Scientist: The target is the bacterial ribosomal RNA small subunit methyltransferase G: MTALEDSIAAGAADLGQELPAGAAGQLALLVSELARWNQRVNLTAIRNPDDMVSGHVLDSLAAAPFLRGTTVLDVGTGAGFPGLPLAIAMPARQFTLLDSNGKKIRFVQHMIGELGLKNVNTVQARAERYTLPMRFDTVIARAFAALPRILALAGHLVAETGVLLALKGKDPHAEIRELGAPGDSWDCTVTRLTVPGMEDHERHAVCLSRRGTVRA

The starting design is a 64-residue minibinder: MMTLEEYLKKLKELYRKTKKAKEEGNDELQDKLQAEFFKVLFEYKELKIKKGKAGFNFSEVEEE

This is the structural model for those sequences.
């Protein structure tokens, strides 16, 4: 086992995530390939592989408890985060990874092939210009935009019983207040995350779900 | 036994029908058609992997 694989397995255990057999090795290969590609193509600002484990892999896996259903859209996936770590950890769920940046999508496609992933699809498009005819049980976004813009661009892609899941650093209550009338159709919950290796960073999961029928 | 071409033809048909159902506001039909689309897509990708090819991009099913 490599040092990266050991770090990933330990961090996943700290998160309470039981990884499928071989997944820690696949996630280690993802980190190694990201670091290698990042030397020639600017895919991420995180340059150190050990920091990629916490800042990309474990940060992504921390979102796992908030996923609903079987279909997931990752809006603004970048180099495949959080989509690729979640897809590796949850092979029974179907992931669609959307980003407009061609170099980042090419890296994601490379990793799909390298890892033999059957549950990952890609879309190269600007989020505001591309409307899939599908709706997703989970629509997730990390570091993509402020919450009102995420809701405006992607809320219509959330299935009736699904969730919009935004991964935020700072406490997002100001952004939630800024949702205005569009936010009136959504119930909102905020959960603080503790990501192994990033304990000094503020991380939050914001879940928006469609407000149901009012009870008497 | 379906070929890659036959799978892709089926996927294009389901994608188009799902898009039409969405445009018509037929939520139930849209949900049914997209469920079938993802079922067929899983089979298509399994065959692609067996033939040594890379995954899937939605541009493969979009009309020009």

Where do they meet?

Colleague: The binder's two helices gather around the target's P133, M134 and R135 loop, and helix 2 runs on toward the target's K118. A binder loop then pairs its backbone with the target's strand at T122. All structures and outcomes here come from computation, and none is an experimental measurement.

Scientist: What do the binder mutations Y15F and K22F do?

Colleague: They are predicted to strengthen binding, and this variant becomes the current lead. Both sit in helix 1. F15 keeps the tyrosine's contacts with target P133 and M134. F22 gives up a hydrogen bond to the target's L132 backbone, but stays against P133 and adds T131 and H156. Broader nonpolar contact may outweigh that loss and two others, binder T18 with target P133 and binder K45 with the target's V120 backbone. Neither mutation can take the credit alone.

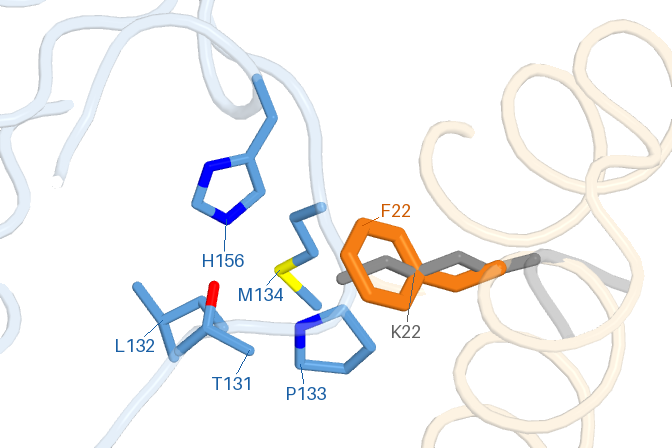
K22F beside target T131, L132, P133 and H156, with the old side chain gray, the new one orange and target residues blue. Here and below, any dashes link polar atoms that lie close in one sampled model; the text goes by what most predictions agree on, which may be fewer bonds.

Scientist: And F22Y?

Colleague: The modelled interaction gets much weaker. Tyrosine retains target P133 but loses T131 and H156. Since it adds only a hydroxyl, I infer that this spot accommodates a polar ring tip poorly. F22 stays.

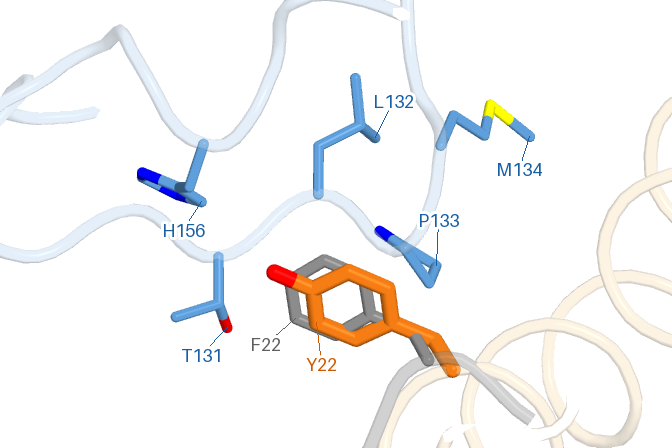
F22Y with target T131, P133 and H156.

Scientist: What about Q30L with F58T?

Colleague: That variant is far inferior by the score. In the current lead, Q30 in helix 2 hydrogen-bonds to the target's P133 backbone, while loop residue F58 nestles among target T96, N121, V123, L132 and M134. Leucine cannot make that bond, and threonine is much smaller than phenylalanine. The variant cannot be placed reliably, so its contacts are unknown.

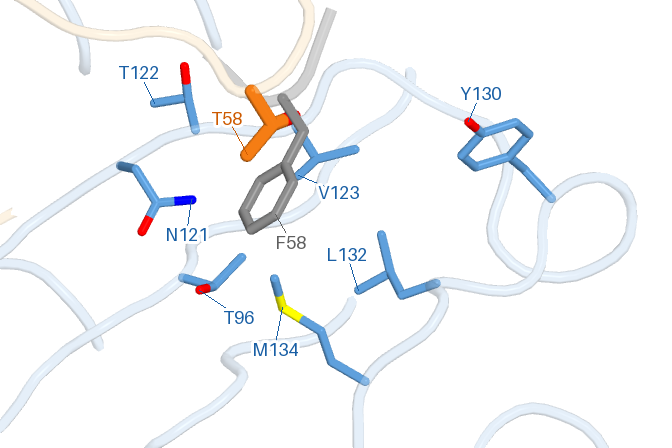
F58T among target T96, V123, L132 and M134.

Scientist: How does E62F fare, further along the binder's loop?

Colleague: Its predicted effect is negative. Glutamate both rests against target Y130 and hydrogen-bonds to it. Phenylalanine still touches Y130 but cannot form the bond, which probably explains the decline.

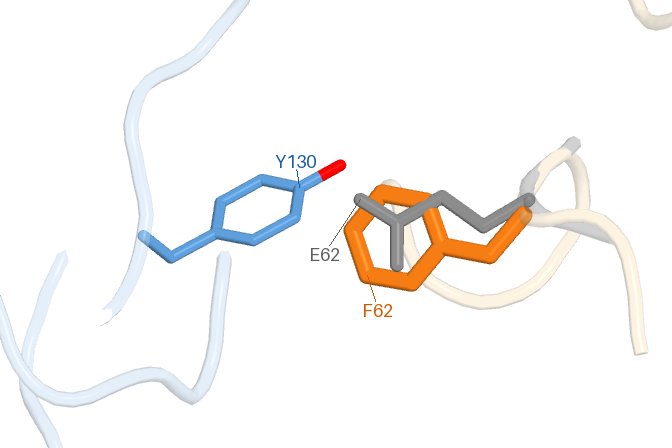
E62F next to target Y130.

Scientist: What happens with I49F?

Colleague: It is superior by the score and joins the current lead. In helix 2, isoleucine touches target K118, whereas the larger ring also reaches G116. Binder K45 gains a hydrogen bond to target Q94 as well. Glycine leaves its backbone exposed, plausibly offering the ring a flat surface.

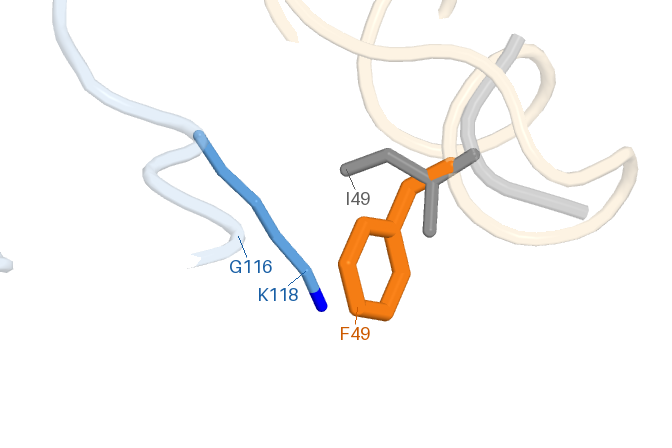
I49F beside target G116 and K118.

Scientist: Suppose F22Y comes with Q34E?

Colleague: The pair is predicted to weaken binding greatly, and no dependable arrangement emerges. F22, here against target T131 and P133, has already tolerated tyrosine badly. Q34 in helix 2 lies against target M134 and hydrogen-bonds to the R135 backbone. Glutamate lacks the amide's hydrogen-bond donor, which could add to the damage.

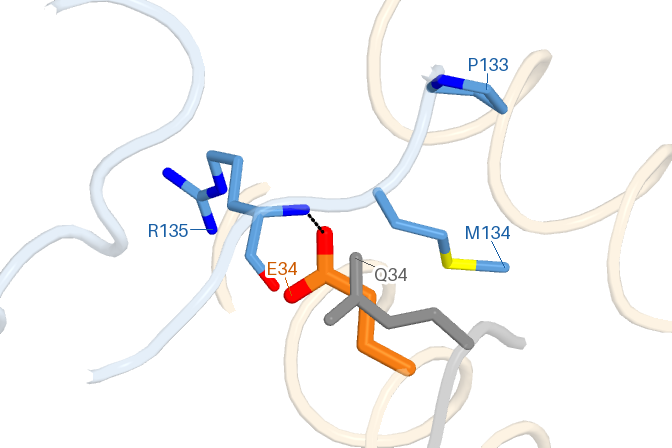
Q34E near target P133, M134 and R135.

Scientist: And K19F together with E46Y?

Colleague: The predicted effect is strongly negative. K19 in helix 1 normally leans on target P133, and E46 in helix 2 forms a salt bridge with target K118. Tyrosine removes that negative charge, but with the binder's placement uncertain, I cannot say which mutation matters more.

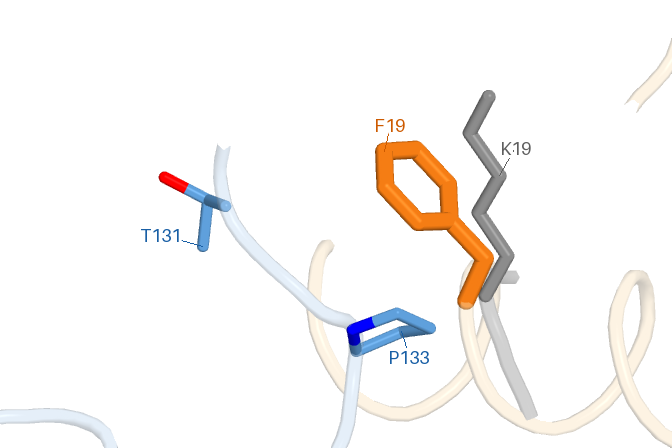
K19F near target T131 and P133.

Scientist: What do Q34F and K45R give?

Colleague: A much weaker modelled interaction, without a trustworthy structure. Phenylalanine cannot reproduce Q34's bond to the target's R135 backbone. K45, also in helix 2, hydrogen-bonds to target Q94, N121 and the K118 backbone. Arginine keeps the charge, but its broad, flat tip may not fit among those partners.

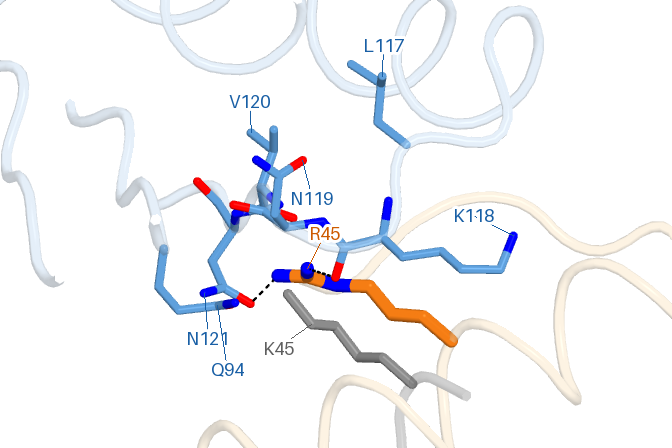
K45R among target Q94, K118 and N121.

Scientist: How about F15Y plus Q30E?

Colleague: By the score it is far inferior, and its binding geometry is unresolved. F15Y restores the starting residue, which contacts target P133 and M134 just as phenylalanine does. Q30E puts a charge where an amide bonds to the target's P133 backbone. That seems a poor match for a carbonyl, although the two effects are not separated.

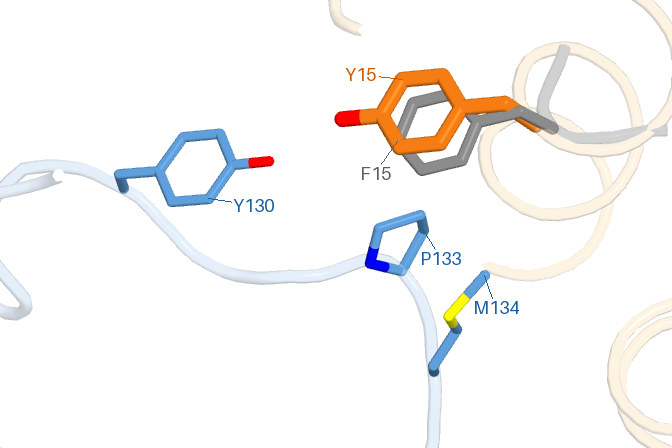
F15Y near target P133 and M134, with the variant laid onto the earlier design's pose.

Scientist: What if two rings become leucines, F49L and F58L?

Colleague: That is predicted to weaken binding sharply. L49 still meets target G116 and K118. L58 keeps its backbone bond to target T122 and its contact with V123, but loses T96, N121, L132 and M134. Binder K45 also loses its bonds to target Q94 and N121, and new contacts from binder F38 and F42 do not compensate. I suspect leucine underfills the space at 58.

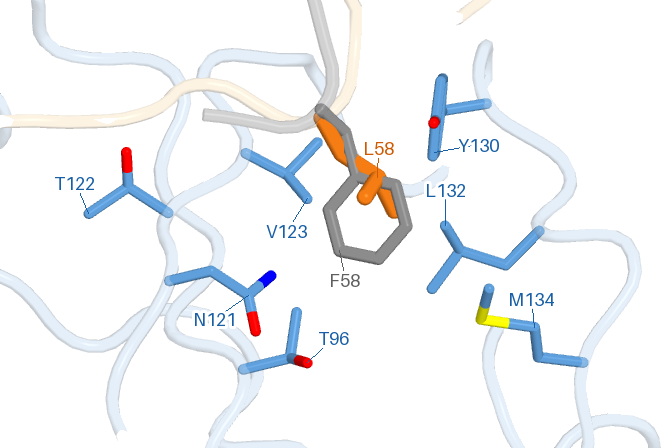
F58L among target T96, N121, V123, L132 and M134.

Scientist: And E46D with E62I?

Colleague: The modelled interaction gets far weaker. The shorter D46 preserves the salt bridge to target K118 but no longer lies along it. I62 has no lasting contact with the target, giving up Y130, and binder F22 loses target T131. Keeping the salt bridge is apparently not enough to offset those losses.

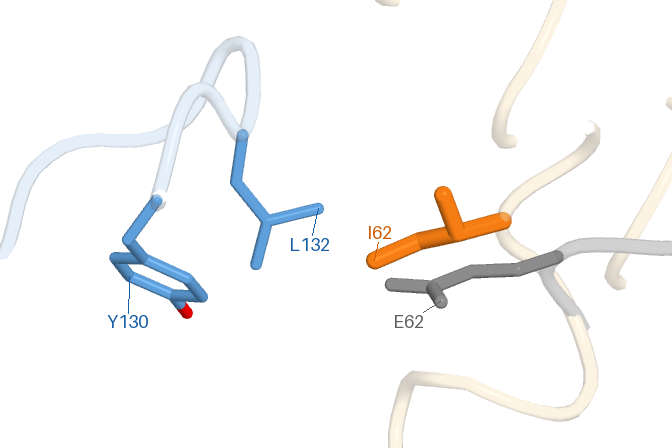
E62I with target Y130 and L132.

Scientist: What comes of Q30M and K45Y?

Colleague: Their predicted effect is heavily negative, and the binder has no reliable position. Methionine lacks the amide that bonds to the target's P133 backbone. Tyrosine lacks the charged tip that links target Q94, N121 and the K118 backbone. Either loss could be responsible.

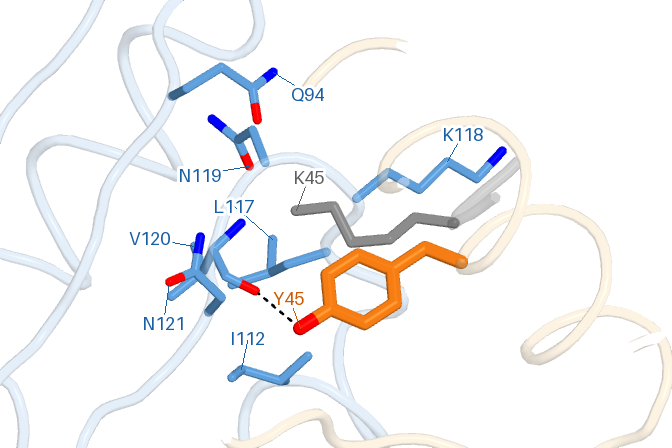
K45Y near target Q94, K118 and N121.

Scientist: How does E46Y do alongside E62D?

Colleague: This variant is inferior by the score. Y46 forfeits both the salt bridge and the close fit with target K118, finding no stable replacement. D62 still hydrogen-bonds to target Y130 but stops resting against it. Glutamate's combination of reach and charge seems useful at both positions.

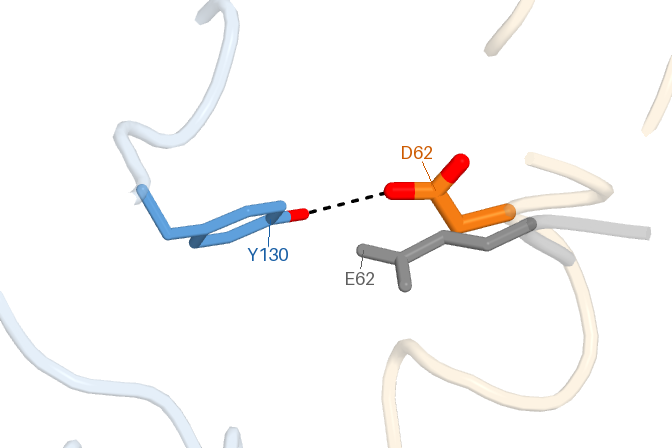
E62D beside target Y130.

Scientist: What about F37V and F49K, both in helix 2?

Colleague: They are predicted to weaken binding severely, leaving the new contacts uncertain. Valine offers less surface than the F37 ring that covers target M134. Lysine replaces the ring against target G116 and K118, and its positive charge might repel K118.

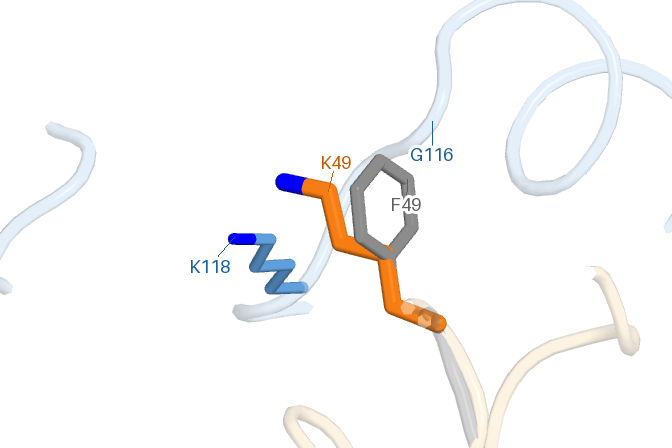
F49K near target G116 and K118, with the variant laid onto the earlier design's pose.

Scientist: And D27F and F42N, in the same helix?

Colleague: The modelled interaction gets stronger, so both enter the current lead. D27 has a salt bridge to target R135, whereas F27 lies against that residue. Arginine's flat charged group can suit an aromatic neighbor. F42 has no persistent target contact, and N42 only grazes target Q94. These contacts do not settle which mutation supplies the gain.

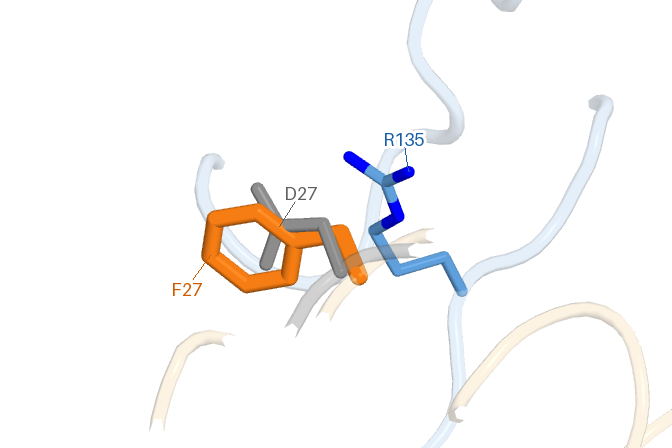
D27F beside target R135.

Scientist: What does F58T do by itself?

Colleague: It is far inferior by the score, with no credible placement on the target. Threonine could in principle keep the backbone bond to target T122, but is too small to span T96, N121, V123, L132 and M134. Together with the leucine variant, this suggests that the ring is an anchor. It also means the earlier pairing tells us little about Q30L.

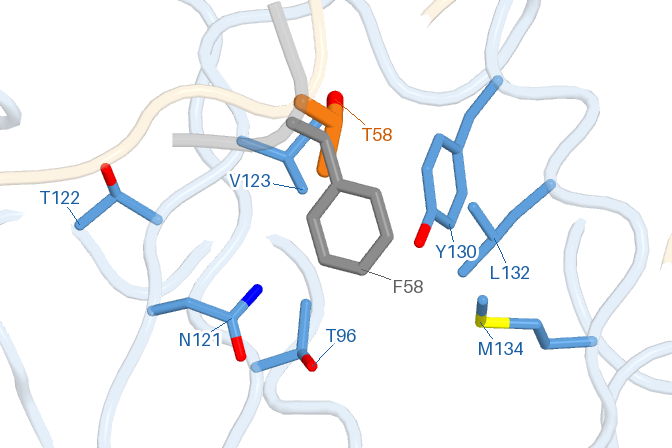
F58T with target T96, N121, T122, V123, L132 and M134.

Scientist: What about M2K with N57T?

Colleague: The predicted effect is about neutral, and the current lead stays. Position 2, near the binder's start, makes no sustained target contact with either residue. In the binder's loop, T57 keeps asparagine's hydrogen bond to target T122 and adds one to its backbone, without evident benefit.

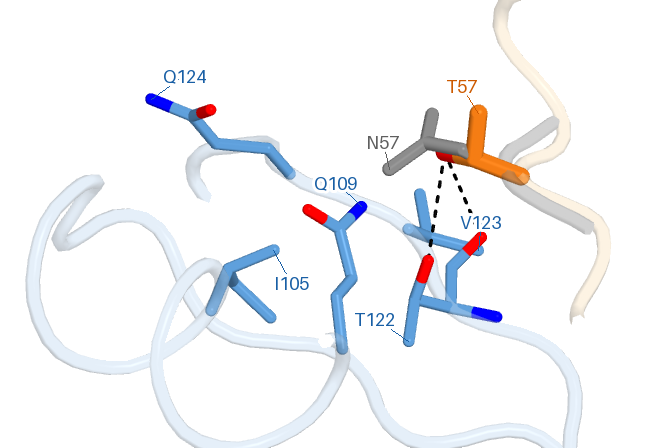
N57T near target Q109, T122 and Q124.

Scientist: Which design is best overall?

Colleague: The one carrying Y15F, K22F, D27F, F42N and I49F. It is far superior to the start by the score, and its interface is predicted with confidence.

Its sequence is: MMTLEEYLKKLKELFRKTKKAFEEGNFELQDKLQAEFFKVLNEYKELKFKKGKAGFNFSEVEEE

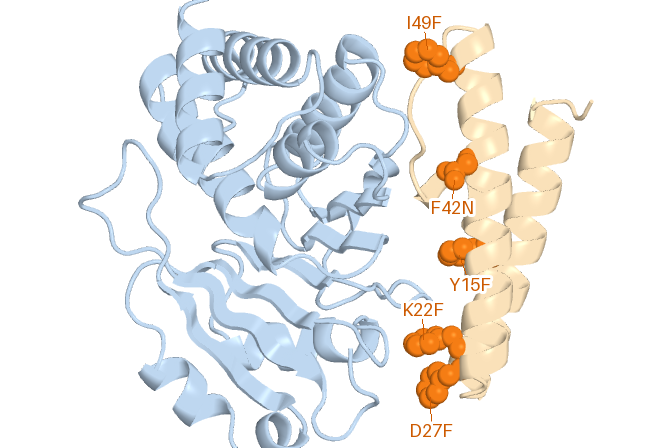
The final complex, with the target pale blue, the binder pale orange and side chains that differ from the start as orange spheres.

Scientist: So what does this target want from a binder?

Colleague: The predictions favor phenylalanine at binder position 58, between the target's strands and M134, at 22 beside target P133, and at 49 against target K118. Single mutations support each. Binder F15, F37 and F38 surround target M134, and binder F27 meets target R135, though their individual contributions are unknown.

Around those rings, the predictions favor keeping the loop's backbone pairing with target T122 and a glutamate at 62 for target Y130. Evidence from paired mutations also favors binder glutamines at 30 and 34 and lysine at 45 for hydrogen bonds to the target's backbone, plus glutamate at 46 for target K118. They argue against shrinking the binder's F58, adding a hydroxyl to its F22, or adding rings where a polar side chain already bonds well, with position 27 the possible exception.